Side-chain substitutions in a nanobody against a DUF2795 protein

The nanobody covered a mostly helical surface of a DUF2795 domain-containing protein from Euryarchaeota, where charged side chains lay among a few hydrophobic ones and a helix gave way to a loop near the C-terminus. All structures and binding effects described here were model predictions, and experiments might show something different.

Target sequence: MEEQLSTPSYQVYTKGIDYPKSKQELISYVKEKNAPDAVVRVMEAMEEKQFTSATDLARAFGEAKDRLEGRR

Starting nanobody: EVQLQASGGGLVQPGGSLRLSCAASGITVSSYINSWYRQAPGKQREVVATINKRGSTFYQDSVEGRFTISRDMAKNTVYLQMNSLKPEDTAVYFCNAINLGYDGADYWGQGTQVTVSS

Predicted starting complex, target first:
Amino acid sequence: MEEQLSTPSYQVYTKGIDYPKSKQELISYVKEKNAPDAVVRVMEAMEEKQFTSATDLARAFGEAKDRLEGRR
Amino acid sequence: EVQLQASGGGLVQPGGSLRLSCAASGITVSSYINSWYRQAPGKQREVVATINKRGSTFYQDSVEGRFTISRDMAKNTVYLQMNSLKPEDTAVYFCNAINLGYDGADYWGQGTQVTVSS
């Protein structure tokens, strides 16, 4: 179970993405949408893989955010 | 003024070791999430090690078991101990301090070059 506290929501910056995407493709996309630095840093901390869906991204983003914030 | 000063890079043979230092002023390092990034020529910047505010550490798969991130609170300094260095570790290394909020700070040090010659 994840708790969304102070980190900006990433989801508005990923609308319209066609999957699959690599981590770097996702990072490039959100940067073009002017995502906050915090969103970019969490994405940089995600596992290297091909992301297959919005659900896949949500899981990976949440796991990375939890590690960075110290929840795990 | 916040400054992160990275140092400790150099030329080393494969199998060698280096310790990178990131001395901070203007912030207390443990109040931030601290990471080491690296960027090789023509490649994307990547995170190699992170230590969070609670002291938990996380590593890129390719460096886990070889690199260790740590803090020295008396010196307000973040370290990256790099052992068993490989040519693939050749890059400019950067330290970063960030808070994850809408207006959170995102501070970067200057790069320090690490070269592992075959």

Residues are numbered sequentially along each chain, without an antibody numbering scheme. At the start, the binder's CDR3 loop lay against target Asp37, Ala38, Arg41 and Val42 and reached Leu68 and Glu69. CDR2 met the target's Arg67 to Gly70 stretch, and framework Tyr37 hydrogen-bonded to target Glu44. Each step altered the parent, meaning the best design up to that point, and was compared with it.

1. Changing asparagine 96 to aspartate and glycine 101 to threonine, both in CDR3, gave a predicted loss. Asp96 turned a faint contact with target Arg41 into a salt bridge, and Thr101 rested against target Leu5, where the glycine had only grazed Ser6. However, binder Tyr37 lost its hold on target Glu44. That may have outweighed the new contacts, though neither substitution could be blamed alone.

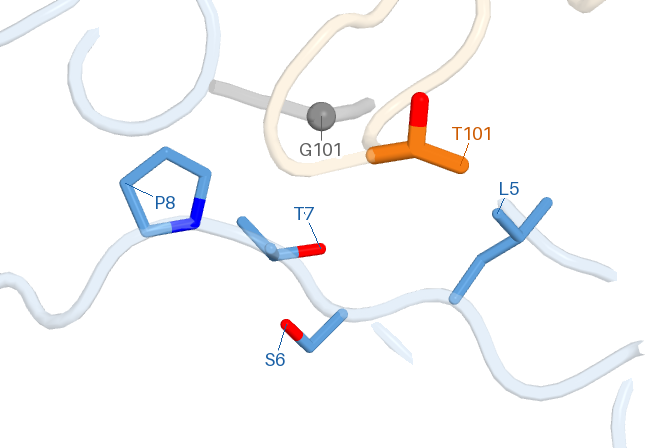
Glycine 101 to threonine near target Leu5, Ser6, Thr7 and Pro8, with the old residue in gray, the new one in orange and the target in blue. Each close-up shows one of several predicted models, with close polar atoms joined by dashes; the discussion ignores those that don't recur across predictions.

2. Aspartate 106 to threonine, in CDR3, was predicted to strengthen binding. The aspartate had formed a salt bridge with target Arg41 but sat close to the like charge of target Asp37. Neutral threonine hydrogen-bonded to Asp37 instead, while binder Ser35 and Thr50 gained hydrogen bonds to Arg41. Relieving the repulsion was probably worth more than this salt bridge and another lost between binder Arg45 and target Glu44. The variant became the parent.

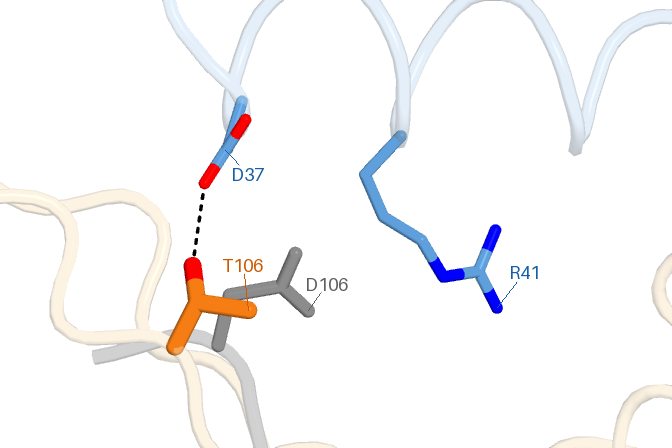
Aspartate 106 to threonine, with target Asp37 and Arg41.

3. Predicted affinity fell with asparagine 52 to threonine in CDR2. The asparagine had hydrogen-bonded to the backbone of target Arg67 and touched Leu68, and threonine kept only the Leu68 contact. Its shorter side chain probably could not reach the main chain.

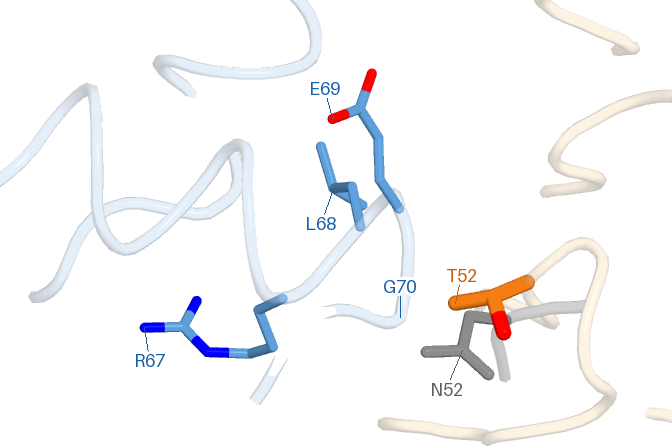
Asparagine 52 to threonine beside target Arg67, Leu68, Glu69 and Gly70.

4. Serine 35 to tyrosine, in CDR1, brought a large predicted loss. Serine had supplied a hydrogen bond to target Arg41, whereas the variant could not be placed reliably on the target. A plausible reading was that the aromatic ring needed more room than this site offered.

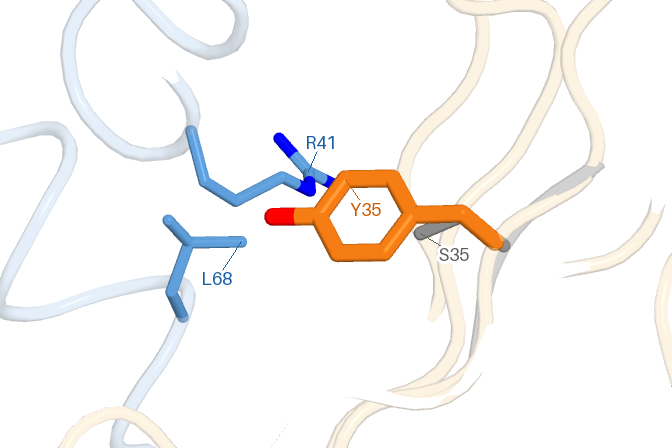
Serine 35 to tyrosine, laid onto the parent's pose, with target Arg41 and Leu68.

5. The pair leucine 100 to tyrosine and threonine 106 to asparagine was far inferior by the score. Leu100 had nestled among target Ala38, Arg41, Val42, Leu68 and Glu69, and Thr106 had hydrogen-bonded to Asp37. With both CDR3 residues enlarged, no dependable binding arrangement emerged, and their separate effects could not be read from this step.

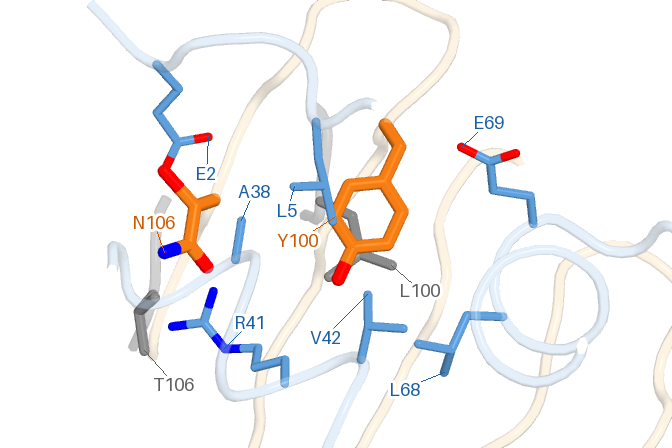
Leucine 100 to tyrosine and threonine 106 to asparagine, with target residues including Ala38, Arg41, Val42 and Leu68.

6. Asparagine 52 to tryptophan with arginine 54 to tyrosine was predicted to weaken binding greatly. In the parent, these CDR2 residues had hydrogen-bonded to the backbone of target Arg67 and Gly70, respectively. The variant's placement was uncertain. Either ring might have disturbed the fit against the end of the target's helix.

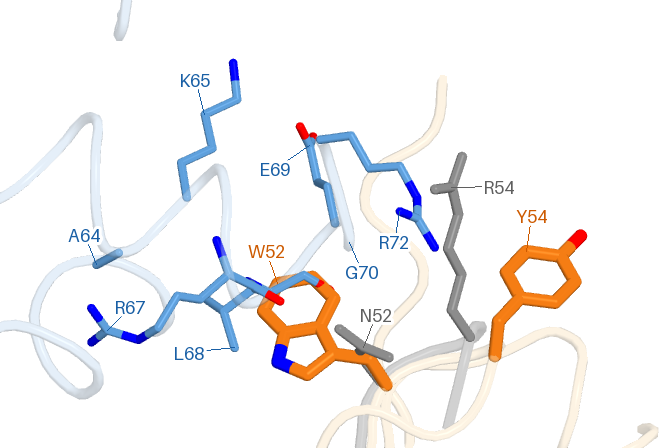
Asparagine 52 to tryptophan and arginine 54 to tyrosine, laid onto the parent's pose near target Arg67, Leu68 and Gly70.

7. Serine 35 to asparagine together with arginine 54 to lysine produced a predicted gain. Both kept their predecessors' hydrogen bonds, Asn35 to target Arg41 and Lys54 to the Gly70 backbone. Around them, binder Val47 gained contact with Arg41 and Ile98 with Ala38, Asn52 switched its backbone partner from Arg67 to Leu68, and Thr106 lost its hydrogen bond to Asp37. The fit may have improved overall, but neither substitution could be credited alone. Both were carried forward.

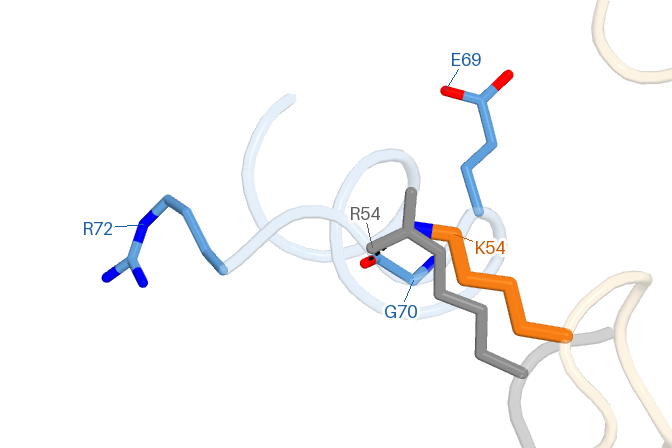
Arginine 54 to lysine, with target Glu69, Gly70 and Arg72.

8. With asparagine 35 to tyrosine, predicted affinity fell sharply. A residue that hydrogen-bonded to target Arg41 was replaced, and the complex had no trustworthy pose, as in step 4. The same result in two parents supported the inference that tyrosine was too bulky here.

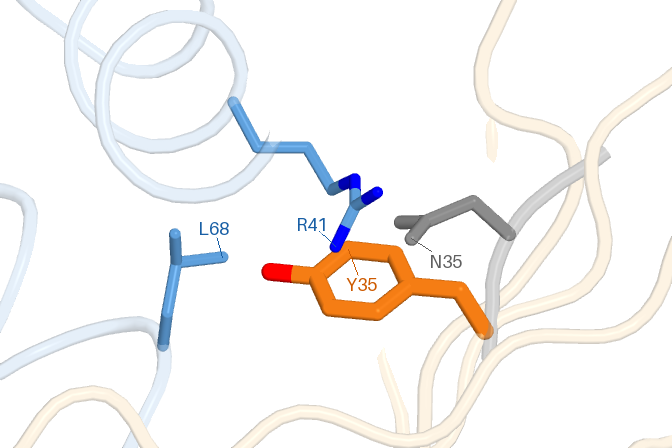
Asparagine 35 to tyrosine, with target Arg41 and Leu68.

9. Threonine 106 to serine was superior by the score. In this parent, threonine merely rested against target Asp37, whereas serine kept that contact and added a hydrogen bond. Dropping the methyl group may have let the hydroxyl orient more freely. Binder Asn52 also regained its bond to the Arg67 backbone, although Ile98 lost contact with Arg41. This design became the parent.

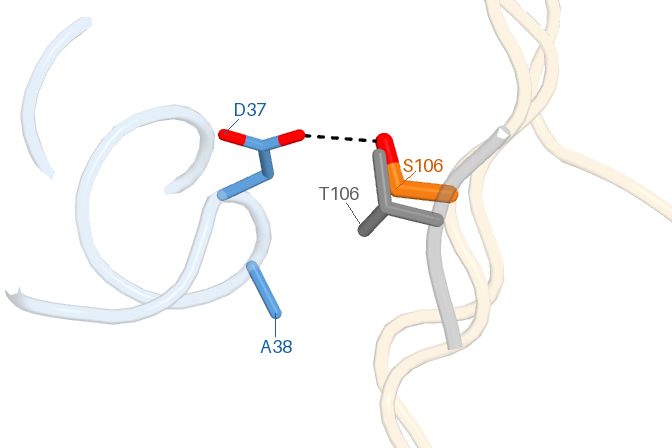
Threonine 106 to serine beside target Asp37 and Ala38.

10. A large predicted loss followed tyrosine 102 to valine combined with serine 106 to leucine. Binder Tyr102, in CDR3, had no steady partner, and valine only brushed target Glu3, Gln4 and Leu5. Leu106 still touched target Asp37 but could not hydrogen-bond to it. A hydrophobic group against a carboxylate was a likely cost, though the pairing left this unproven.

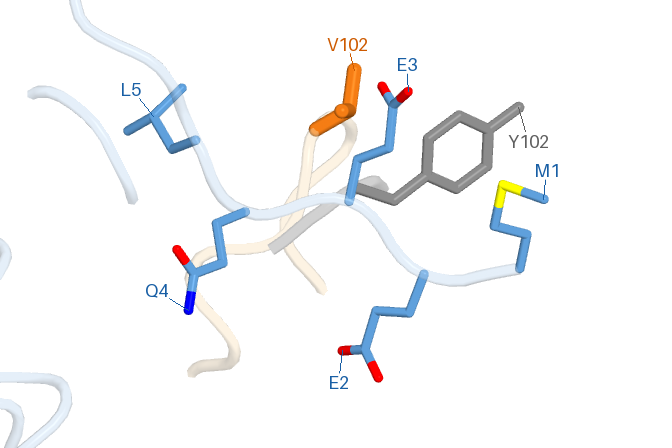
Tyrosine 102 to valine near the target's N-terminal residues Met1 to Leu5.

11. Tyrosine 102 to isoleucine left predicted affinity essentially unchanged, and the parent was kept. Neither side chain made a lasting contact with the target. Tolerance of a valine-like residue here suggested that Leu106 had been the main problem in step 10.

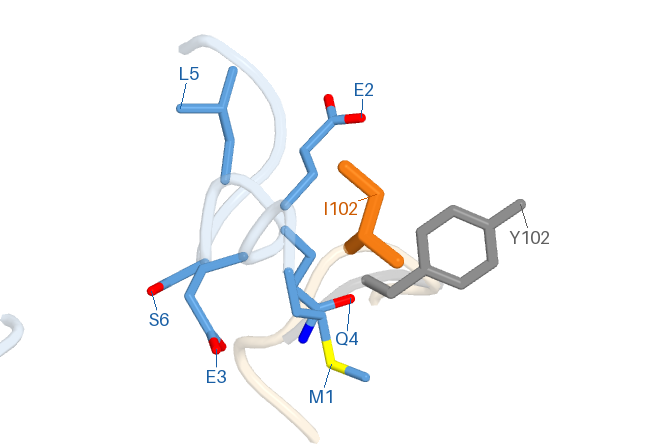
Tyrosine 102 to isoleucine near target Met1 to Ser6.

12. Lysine 53 to glutamate and phenylalanine 58 to glycine, both in CDR2, were predicted to weaken binding severely. Lys53 had no consistent target contact, but Phe58 had lain against target Arg67. The variant could not be positioned with confidence. Removing the ring was the more direct explanation, although the charge reversal could also have contributed.

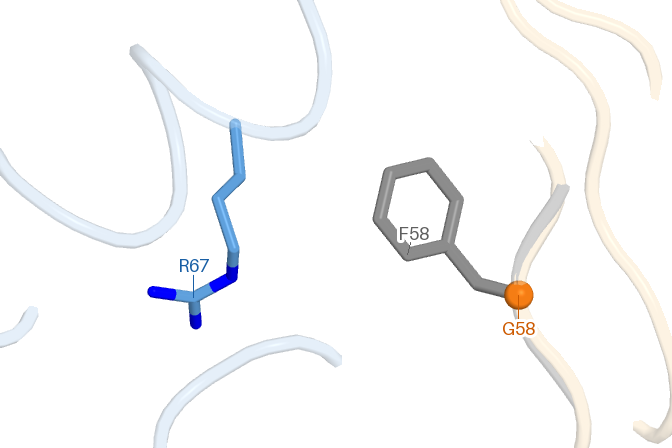
Phenylalanine 58 to glycine, laid onto the parent's pose, with target Arg67.

13. Threonine 50 to aspartate, in CDR2, was inferior by the score. Its hydrogen bond to target Arg41 became a salt bridge, but binder Asn52 lost its bonds to the backbone of both Arg67 and Leu68. The charge pair may have shifted the loop, or failed to repay the cost of stripping water from a carboxylate. As in step 1, a new salt bridge to Arg41 did not bring a better design.

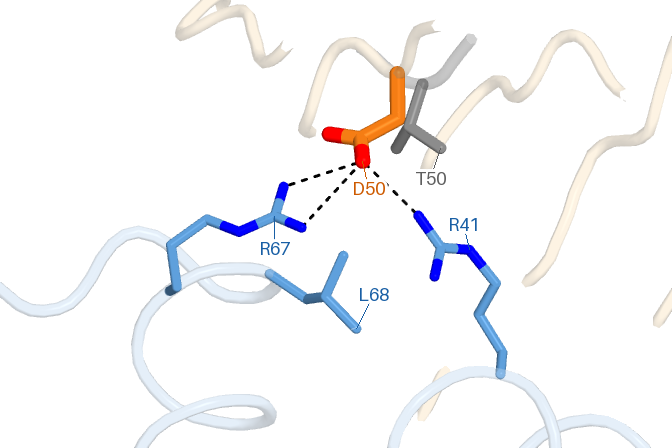
Threonine 50 to aspartate, with target Arg41, Arg67 and Leu68.

14. Predicted affinity dropped steeply with asparagine 35 to isoleucine. The hydrogen bond to target Arg41 disappeared, leaving only a glancing contact with Leu68. Binder Thr50 and Val47 also let go of Arg41, and Asn52 lost its bond to the Leu68 backbone. A compact polar residue at position 35 therefore seemed to support the whole cluster around the arginine.

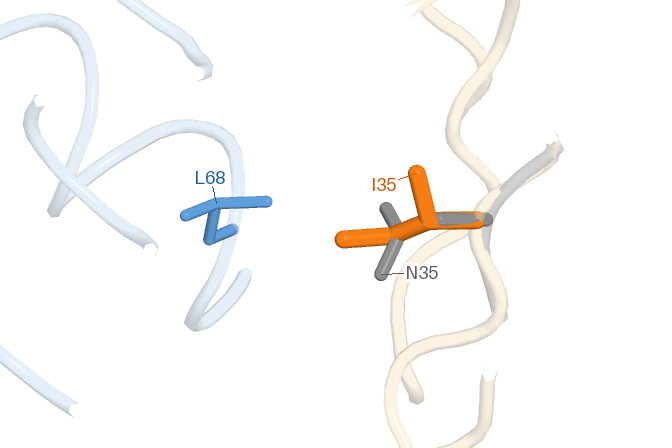
Asparagine 35 to isoleucine near target Leu68, with the parent laid onto the variant's pose.

15. Lysine 54 to tyrosine made no clear difference by the score, so lysine stayed. The ring spread over target Glu69, Gly70 and Arg71 but gave up the hydrogen bond to the Gly70 backbone. Binder Phe58 gained contact with Leu68, while Asn52 lost its bond to Arg67. Wider packing apparently offset the missing hydrogen bonds.

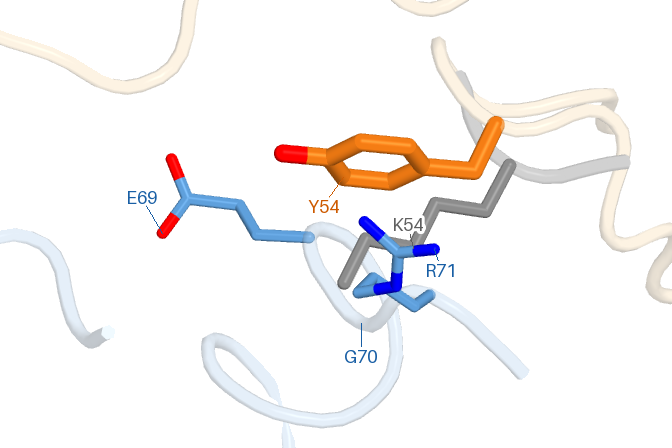
Lysine 54 to tyrosine, with target Glu69, Gly70 and Arg71.

16. Asparagine 52 to tryptophan, on its own, caused a large predicted loss. Asparagine had bonded to the backbone of target Arg67 and Leu68, and the bulky indole left no credible pose. Together with step 15, this pointed to tryptophan as the likely cause of the result in step 6.

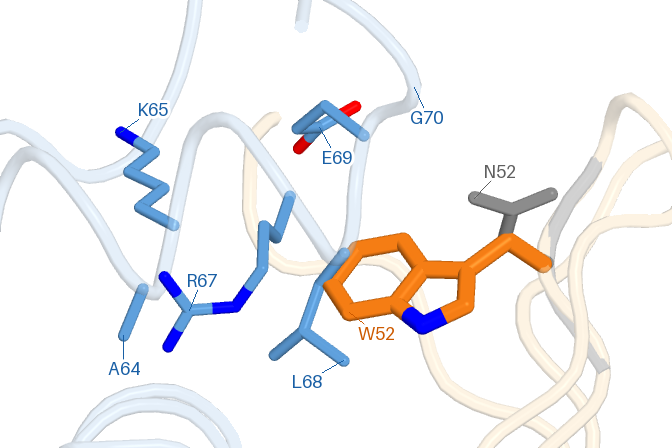
Asparagine 52 to tryptophan, laid onto the parent's pose, with target residues including Arg67, Leu68 and Gly70.

17. Serine 106 to asparagine was predicted to weaken binding. Both residues touched and hydrogen-bonded to target Asp37, so the local contacts did not explain the difference. The larger amide may have nudged the interface, since binder Val47 lost contact with Arg41, Ile98 with Ala38, and Asn52 with the Leu68 backbone, even as other contacts formed.

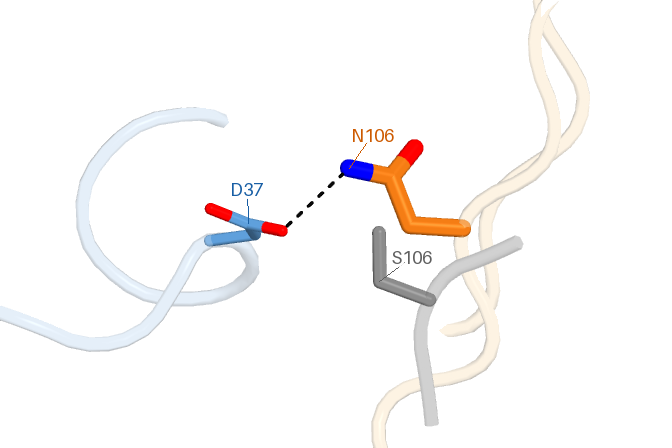
Serine 106 to asparagine beside target Asp37.

18. Isoleucine 98 to valine plus serine 106 to tyrosine was far inferior by the score. Ile98, in CDR3, had leaned on target Asp37 and Ala38, while the shorter valine held no steady contact. Tyr106 lay against both residues and hydrogen-bonded to their backbone, but serine's bond to the Asp37 side chain was gone, as was one from framework Trp108. Lost packing, added bulk or both could have been responsible.

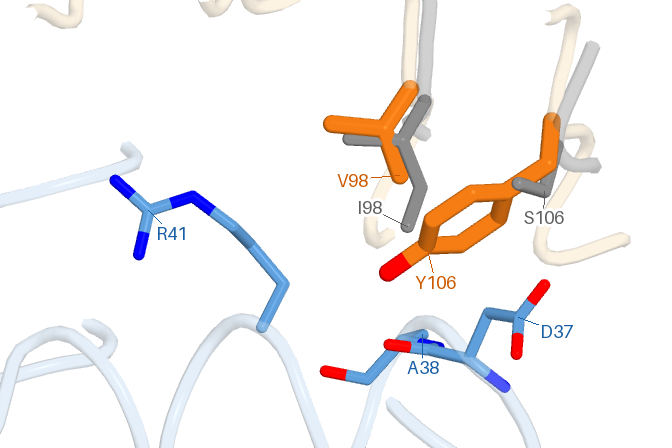
Serine 106 to tyrosine and isoleucine 98 to valine, with target Asp37, Ala38 and Arg41.

19. Leucine 100 to tyrosine alone lowered predicted affinity greatly. Tyrosine kept leucine's contacts with target Ala38, Val42, Leu68 and Glu69 but not with Lys65. Binder Ile33 also lost contact with Leu68, and Asn52 lost its bond to Arg67. The larger, more polar ring probably fitted poorly in this partly hydrophobic hollow, and may have accounted for much of the loss in step 5.

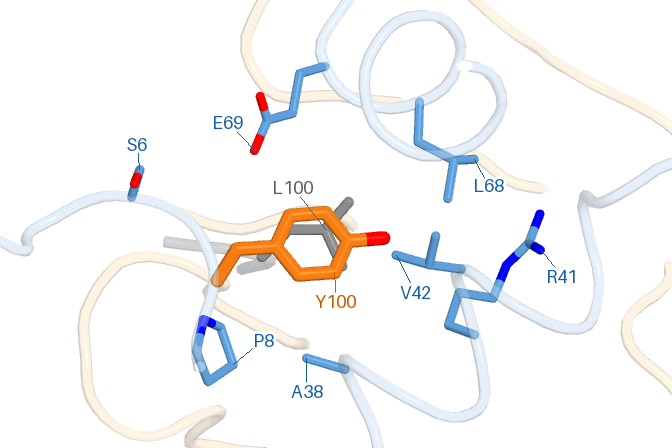
Leucine 100 to tyrosine, with target residues including Ala38, Val42, Leu68 and Glu69.

The best design overall came from step 9. It carried serine 35 to asparagine, arginine 54 to lysine and aspartate 106 to serine. It was far superior to the start by the score, and its interface was predicted with confidence.

Final nanobody: EVQLQASGGGLVQPGGSLRLSCAASGITVSSYINNWYRQAPGKQREVVATINKKGSTFYQDSVEGRFTISRDMAKNTVYLQMNSLKPEDTAVYFCNAINLGYDGASYWGQGTQVTVSS

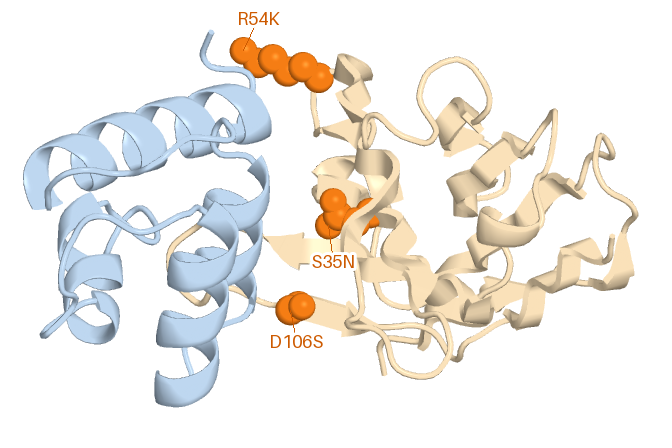
The final complex, with the target in pale blue, the binder in pale orange and the side chains that differ from the start as orange spheres.

Against this target, the predictions favored neutral hydrogen-bonding partners for two central charges: asparagine or serine at binder position 35 and threonine at 50 for target Arg41, and a small hydroxyl, preferably serine, at 106 for target Asp37. They favored Asn52 for reaching the backbone of target Arg67 and Leu68, and Leu100 for filling the hollow by Ala38, Val42 and Leu68. Binder Ile98 and Phe58 appeared worth keeping, though each was changed only as part of a pair. Framework Tyr37 and Trp108 added hydrogen bonds to target Glu44 and Asp37, while binder positions 54 and 102 tolerated some variation. The predictions disfavored large rings at binder positions 35, 52 and 100, a hydrophobic residue at 35, negative charge or extra bulk at 106, and salt bridges to Arg41 made at the expense of neighboring hydrogen bonds.